Mutational analysis of a nanobody designed against a bleomycin resistance protein

Target, the bleomycin resistance protein from Pseudomonadota: MPTVPSRSIAQTVAFYRRLGFVGDAHPHDAGYAILQRGDVELHFFAHPNLDPAACYAGCYIRVGDADALHAAMNVATLPALGIPRLDPVGDKPWGMREFAIVDESGNLIRIGQVIASG

Starting nanobody: EVQLVESGGGVVQPGGSLRLSCAASGFTLRNQPMYWYRQAAGIERELIARIIFGDITAYVDSVKGRFTISRDNSENTMYLQMNSLRAEDTGLYYCAKLIGLIRGKFKYIWGQGTLVTVSS

This is the structural model for those sequences.
Amino acid sequence: MPTVPSRSIAQTVAFYRRLGFVGDAHPHDAGYAILQRGDVELHFFAHPNLDPAACYAGCYIRVGDADALHAAMNVATLPALGIPRLDPVGDKPWGMREFAIVDESGNLIRIGQVIASG
Amino acid sequence: EVQLVESGGGVVQPGGSLRLSCAASGFTLRNQPMYWYRQAAGIERELIARIIFGDITAYVDSVKGRFTISRDNSENTMYLQMNSLRAEDTGLYYCAKLIGLIRGKFKYIWGQGTLVTVSS
Repeated sequence: MPTVPSRSIAQTVAFYRRLGFVGDAHPHDAGYAILQRGDVELHFFAHPNLDPAACYAGCYIRVGDADALHAAMNVATLPALGIPRLDPVGDKPWGMREFAIVDESGNLIRIGQVIASG
Repeated sequence: EVQLVESGGGVVQPGGSLRLSCAASGFTLRNQPMYWYRQAAGIERELIARIIFGDITAYVDSVKGRFTISRDNSENTMYLQMNSLRAEDTGLYYCAKLIGLIRGKFKYIWGQGTLVTVSS
């Protein structure tokens, strides 16, 4: 399970819900949250002193259909630059079709699918 | 497979101390979100302490200052040091590993529990 920091659990929950995730802060532990969308699950722990511009946390998540997921998230109309943002989906030289989310805490969440050859 | 085995429970007088252990197998304990819950007769299990990434801890108010959660990653074991015990601390104590969110619910793997009885 990818686990990344959050400068505000409440704001992180709200941010990922805009992107179609479901989940919440832990009912007995306000400093921890789980957000889930399909096969994607992210865990967050409170780090209120985090500077988003200096955050180097992140993860890579493999999915079956990066385009469908990106299109669904793009309904939220996040910026394409800055923090937070939703990067465009595209093919990469390493054989993946991927995009990225940079959330309000500065975490880089890369989401990709293997490009089938065939 | 993943297993959690609690130990260290017993009978103790008010004001006494106990140290509970939670031996983990089937996964590496380091940085995993781990929890201590307790269950008194007639109520649901309640969270009392947790330790997460970076050994960041949190406690419910009723045990703050009296209980200390910790872990020893080399022994793959989590601990709960309980000091200044009171009658209301009596109950079954469980350690838990958070699995994740399954069908909208937080799901855990639980140990068997270890009984703590505080009586004069």

The site comprised a strand surface of the target, including Y32, I34, Q36 and F45, and an adjoining loop carrying H26, P27, H28 and D29. Residues were numbered sequentially along each chain, not by an antibody scheme. All structures and outcomes were computed, and no affinity was measured. Each mutant was made from, and compared with, the best design up to that point, termed the working design.

G100Y replaced a CDR3 glycine that grazed target I34 and E41. It amounted to a large downgrade in predicted binding and was not kept. No reliable pose was obtained, possibly because an aromatic ring found no room so close to the target strands.

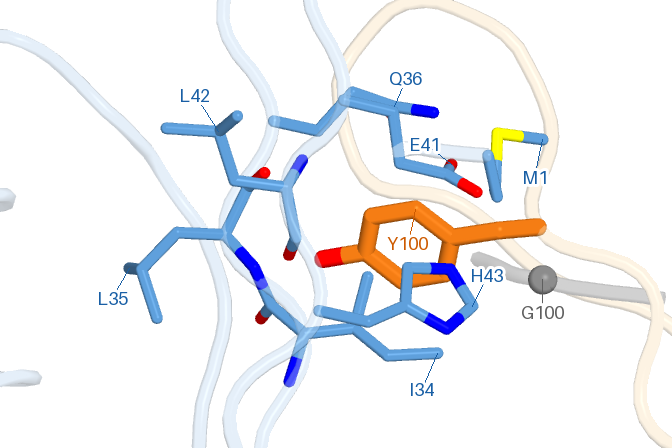
G100Y is overlaid on the working design's pose near target I34, Q36, E41 and H43, with the old residue gray, the new one orange and target residues blue. The close-ups each come from a single predicted structure, whose polar contacts are dashed; the text goes by what most predictions agree on, which may be fewer bonds.

R50L altered a CDR2 arginine that lay against target D29 and formed a salt bridge with it. The mutation was predicted to make the nanobody a far looser binder. The mutant could not be placed with confidence, plausibly because leucine offered the aspartate no countercharge.

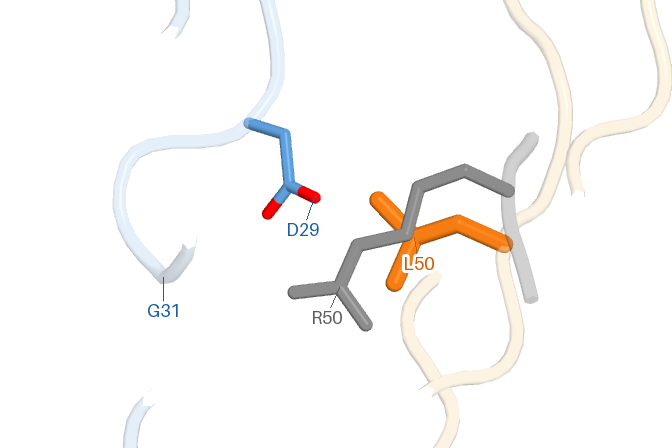
R50L is shown with target D29 and G31.

R50T put a small polar residue in place of the same partner of target D29. Once it was introduced, the nanobody was modelled to bind far more loosely, and R50 was retained. The binding geometry was uncertain. Threonine can hydrogen bond, but it probably lacked the reach and charge needed here.

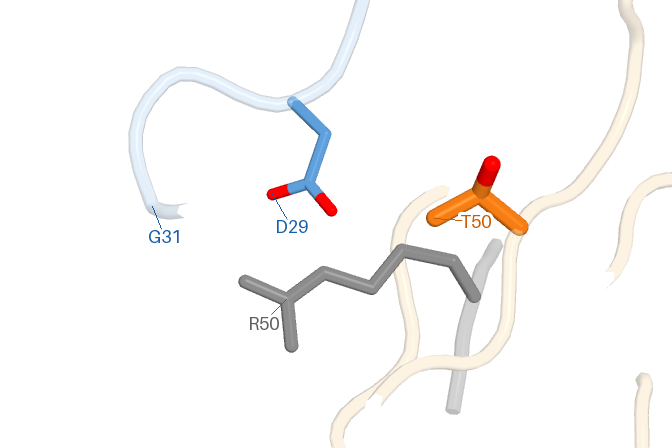
R50T is shown with target D29 and G31.

L98N/F106M/Y108H changed CDR3, where L98 had touched target Y32 and I34, F106 had covered target A25, H26, P27 and I34, and Y108 had packed against and hydrogen bonded to target H26. Given these mutations, the mutant was expected to fall far short of the working design in binding, and it was dropped. No dependable complex emerged. Lost nonpolar and aromatic packing was a likely cause, although no single mutation could be blamed.

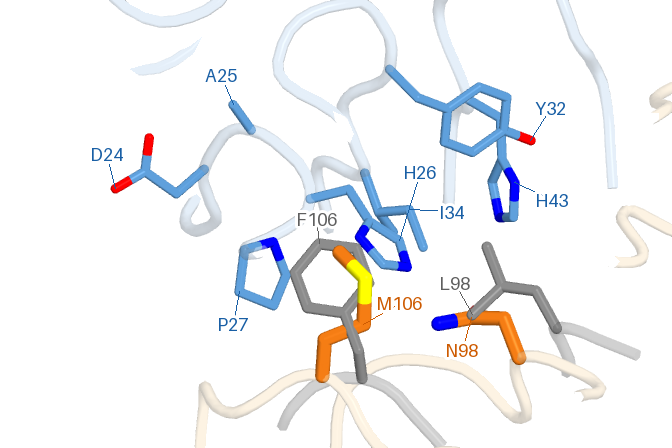
L98N and F106M are shown with target A25, H26, P27, Y32 and I34.

G100V added a branched side chain where the binder's glycine had skimmed target I34 and E41. For this mutant, predicted binding was much lower, and glycine stayed. Its pose was unresolved, suggesting that even a residue much smaller than tyrosine crowded the interface or strained CDR3.

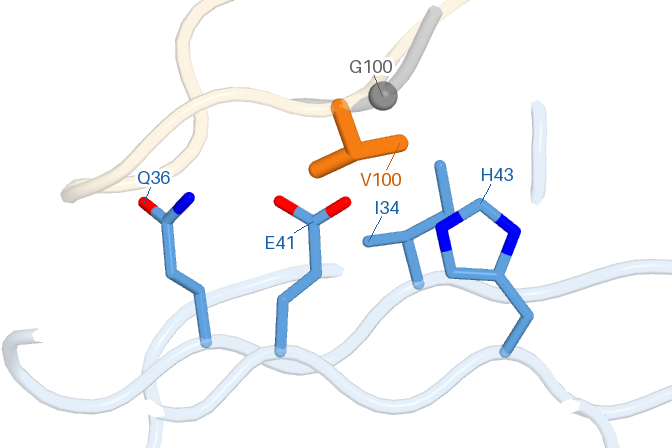
G100V is overlaid on the working design's pose near target I34, Q36, E41 and H43.

L101F enlarged a CDR3 leucine that rested on target I34 and Q36 and made a backbone hydrogen bond to the latter. Judged against the working design, the mutant's modelled hold was looser, so leucine was kept. The new contacts could not be assigned, but a rigid ring may have displaced the backbone from its hydrogen-bonding position.

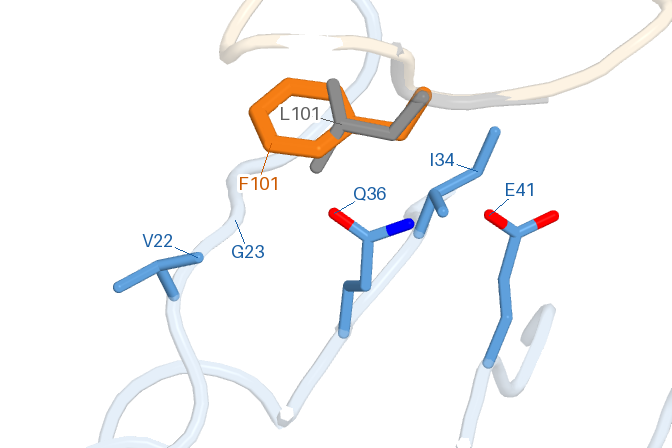
L101F is shown with target V22, G23, I34, Q36 and E41.

L98M exchanged the CDR3 leucine lying on target Y32 and I34 for an unbranched residue. The result was a downgrade in computed binding, and it was not carried forward. No convincing pose was found. As both residues are nonpolar, the compact shape of leucine may have mattered.

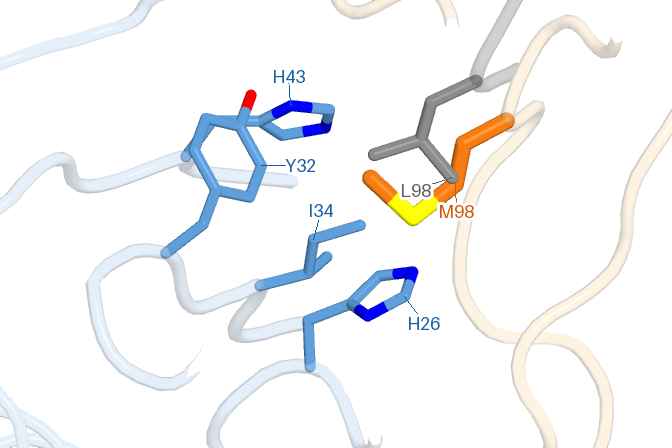
L98M is shown with target H26, Y32, I34 and H43.

F106W enlarged the CDR3 ring that covered target A25, H26, P27 and I34. It was predicted to make the nanobody a tighter binder and entered the working design. W106 touched the same target residues. Elsewhere, binder L101 gained packing against target G23 but lost it against Q36, and binder L98 lost contact with target I34. The broader indole may have covered this patch more fully, although the contacts alone did not explain the gain.

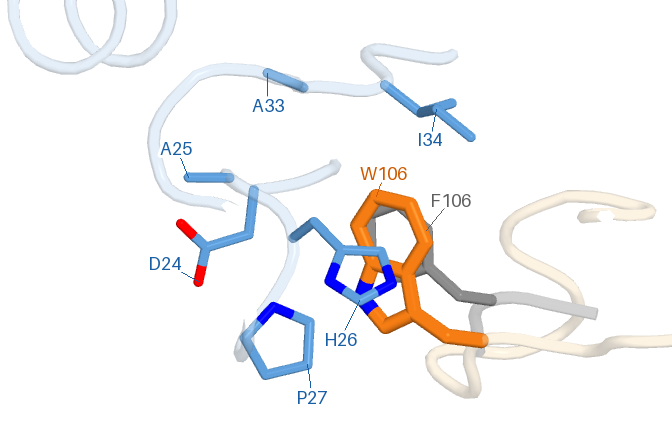
F106W is shown with target A25, H26, P27 and I34.

G100A added a methyl group to the CDR3 glycine, which now brushed only target I34. With alanine in place, the nanobody was expected to bind far more loosely, and the mutation was discarded. The complex was poorly defined. Together with the tyrosine and valine results, this suggested either very little space or a backbone conformation best suited to glycine.

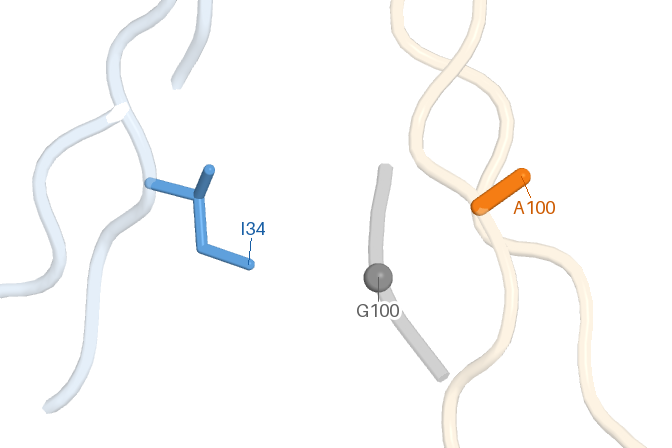
G100A is shown with target I34.

Y35K/I52L/G100P spanned all three CDRs. Binder Y35 had contacted target D29, I52 had sat on target Y32 and F45, and G100 had lightly touched target I34. The mutant was expected to fall well short of the working design in binding and was set aside. It had no trustworthy pose. Proline may have distorted CDR3, consistent with the other substitutions of G100, but its effect was not isolated.

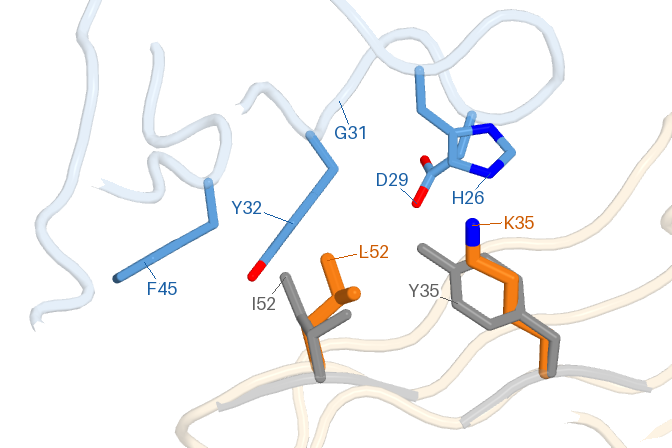
Y35K and I52L are overlaid on the working design's pose near target H26, D29, Y32 and F45.

P33I/Y35G/L98N replaced binder P33 in CDR1 and L98 in CDR3, both against target Y32, along with Y35 in CDR1, against target D29. For this combination, computed binding was much lower, and the working design stood. No pose could be assigned confidently. The mutations may jointly have disrupted the surface that received target Y32 and the nearby loop.

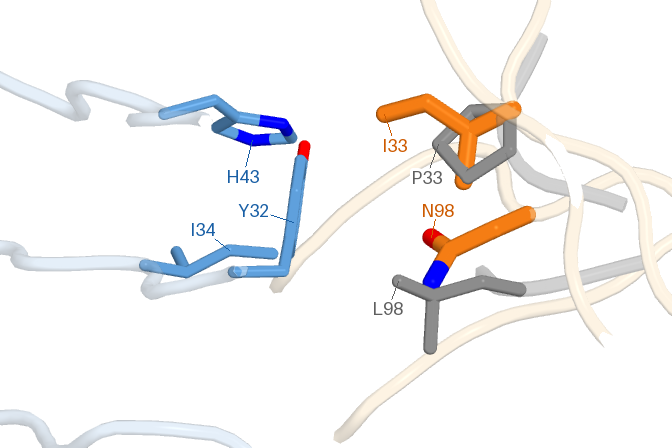
P33I and L98N are shown with target Y32, I34 and H43.

Y108W altered the CDR3 tyrosine that leaned on target H26 and hydrogen bonded to it. Relative to the working design, the predicted hold was far looser, and the mutation was not kept. The new contacts were uncertain. The bulkier indole, lacking a hydroxyl, may have been unable to reproduce the hydrogen bond.

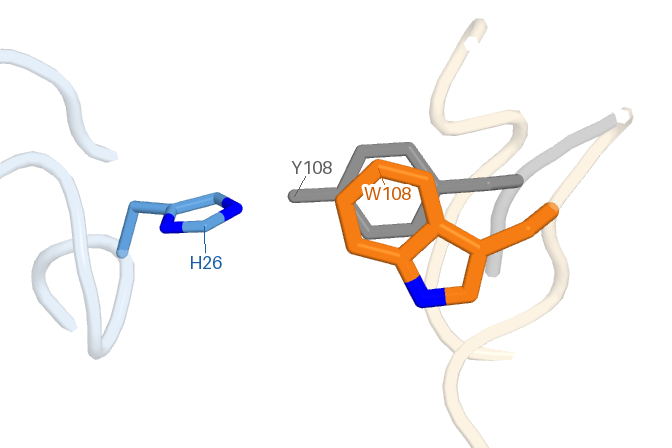
Y108W is overlaid on the working design's pose near target H26.

L98F introduced a ring at the CDR3 leucine touching target Y32. This represented a large downgrade in modelled binding, so L98 remained. The mutant was not reliably positioned. As with methionine, nonpolar character alone seemed insufficient, pointing to a requirement for size and shape.

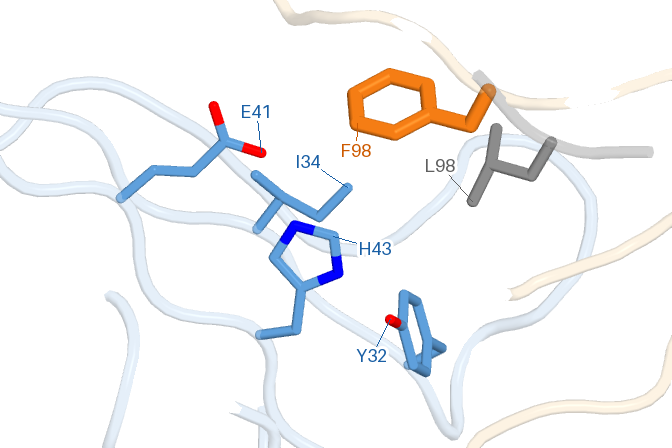
L98F is shown with target Y32, I34, E41 and H43.

W106M substituted a flexible chain for the CDR3 indole over target A25, H26, P27 and I34. It was predicted to yield a much looser binder and was not adopted. No credible arrangement was obtained. Methionine may have been too slender and mobile to pack steadily against the target loop.

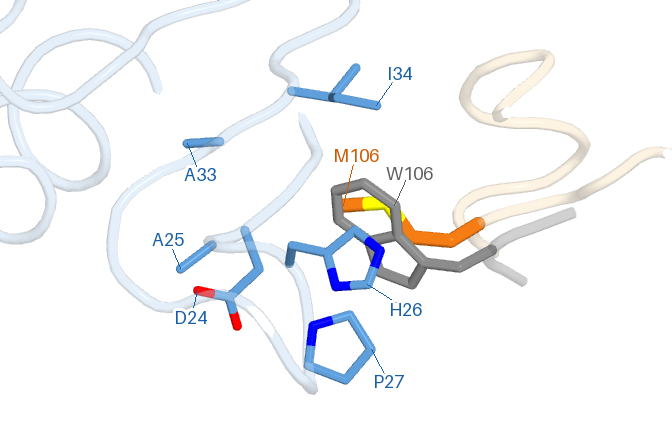
W106M is shown with target A25, H26, P27 and I34.

Y108E placed an acidic residue where the binder's tyrosine had both packed against and hydrogen bonded to target H26. Once this change was made, the nanobody was computed to bind more tightly, and E108 joined W106 in the working design. Glutamate kept the hydrogen bond without the packing. Binder R50 gained a hydrogen bond to the backbone of target G31, and binder L101 again packed against target Q36. In the binder framework, Y37 lost its hydrogen bond to target H28 and L47 its contact with target D29. A carboxylate can be a strong acceptor for histidine, so polar pairing probably mattered more here than aromatic bulk.

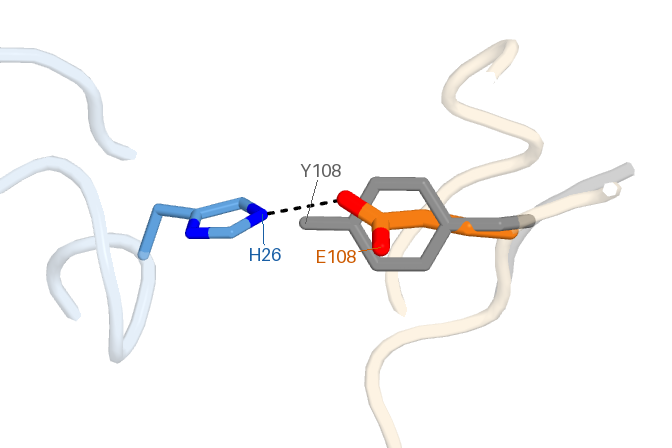
Y108E is shown with target H26.

F53I/G54F/W106L changed CDR2 and CDR3 together. Binder F53 had touched target T3, G54 had made no consistent contact, and W106 had covered target A25, H26, P27 and I34. Given these mutations, the mutant was expected to surpass the working design in binding, and all three were carried forward. I53 kept target T3 and reached target F45, which F54 also contacted, whereas L106 retained only target H26 and P27. Binder P33 regained contact with target Y32, Y35 packed against and hydrogen bonded to target D29, and R50 lost its bond to target G31. Added burial of target F45 may have outweighed the smaller footprint of L106, but the contributions were not separated.

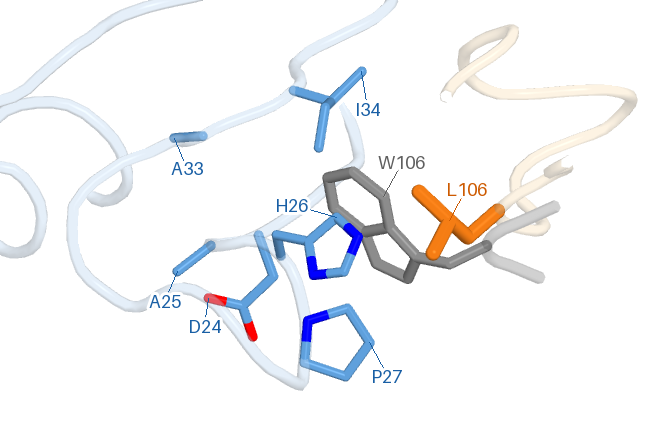
W106L is shown with target A25, H26, P27 and I34.

I52G removed the CDR2 side chain that bridged target Y32 and F45. For this mutant, predicted binding was much lower, and I52 was retained. G52 made no lasting contact with the target, although binder L98 gained one with target H43. The loss of the side chain probably left a gap beside the target's aromatic rings.

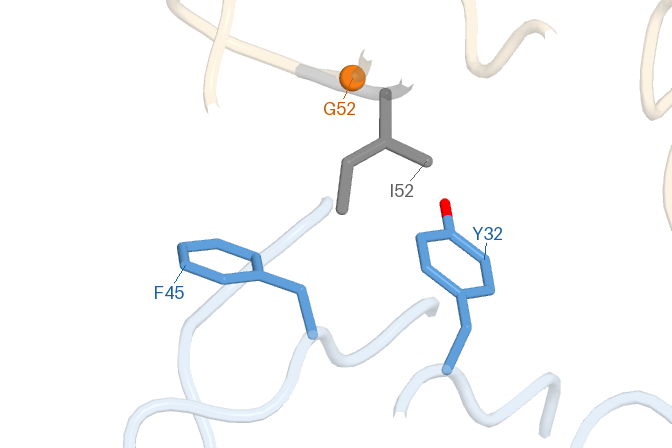
I52G is shown with target Y32 and F45.

The best design overall carried F53I/G54F/F106L/Y108E. It was predicted to bind far better than the starting nanobody, and its interface was modelled with moderate confidence.

Final nanobody: EVQLVESGGGVVQPGGSLRLSCAASGFTLRNQPMYWYRQAAGIERELIARIIIFDITAYVDSVKGRFTISRDNSENTMYLQMNSLRAEDTGLYYCAKLIGLIRGKLKEIWGQGTLVTVSS

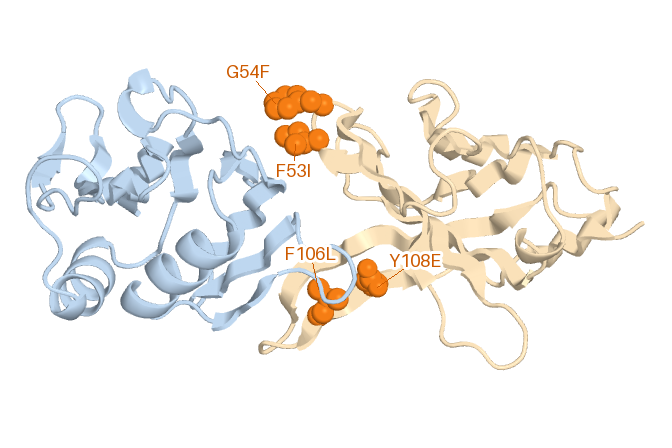
The final complex is shown with the target pale blue, the binder pale orange and the side chains that differ from the start as orange spheres.

Overall, the predictions favored nonpolar packing on the target strands and polar partners for the adjoining loop. On the strands, binder P33, I52 and L98 surrounded target Y32, binder I52, I53, F54 and I56 gathered around target F45, and binder L101 lay along target I34, L35 and Q36, with backbone hydrogen bonds to target Q36 and E41. At the loop, the favored binder offered a long cationic residue at position 50 for target D29, accompanied by Y35, and glutamate at 108 for target H26. Binder position 106 covered target H26 and P27. There tryptophan was preferred to phenylalanine and methionine, while leucine was tested only alongside the CDR2 mutations. The predictions disfavored every tested replacement of binder G100, neutral residues at 50, loss of the side chain at 52, methionine or phenylalanine at 98, phenylalanine at 101 and tryptophan at 108.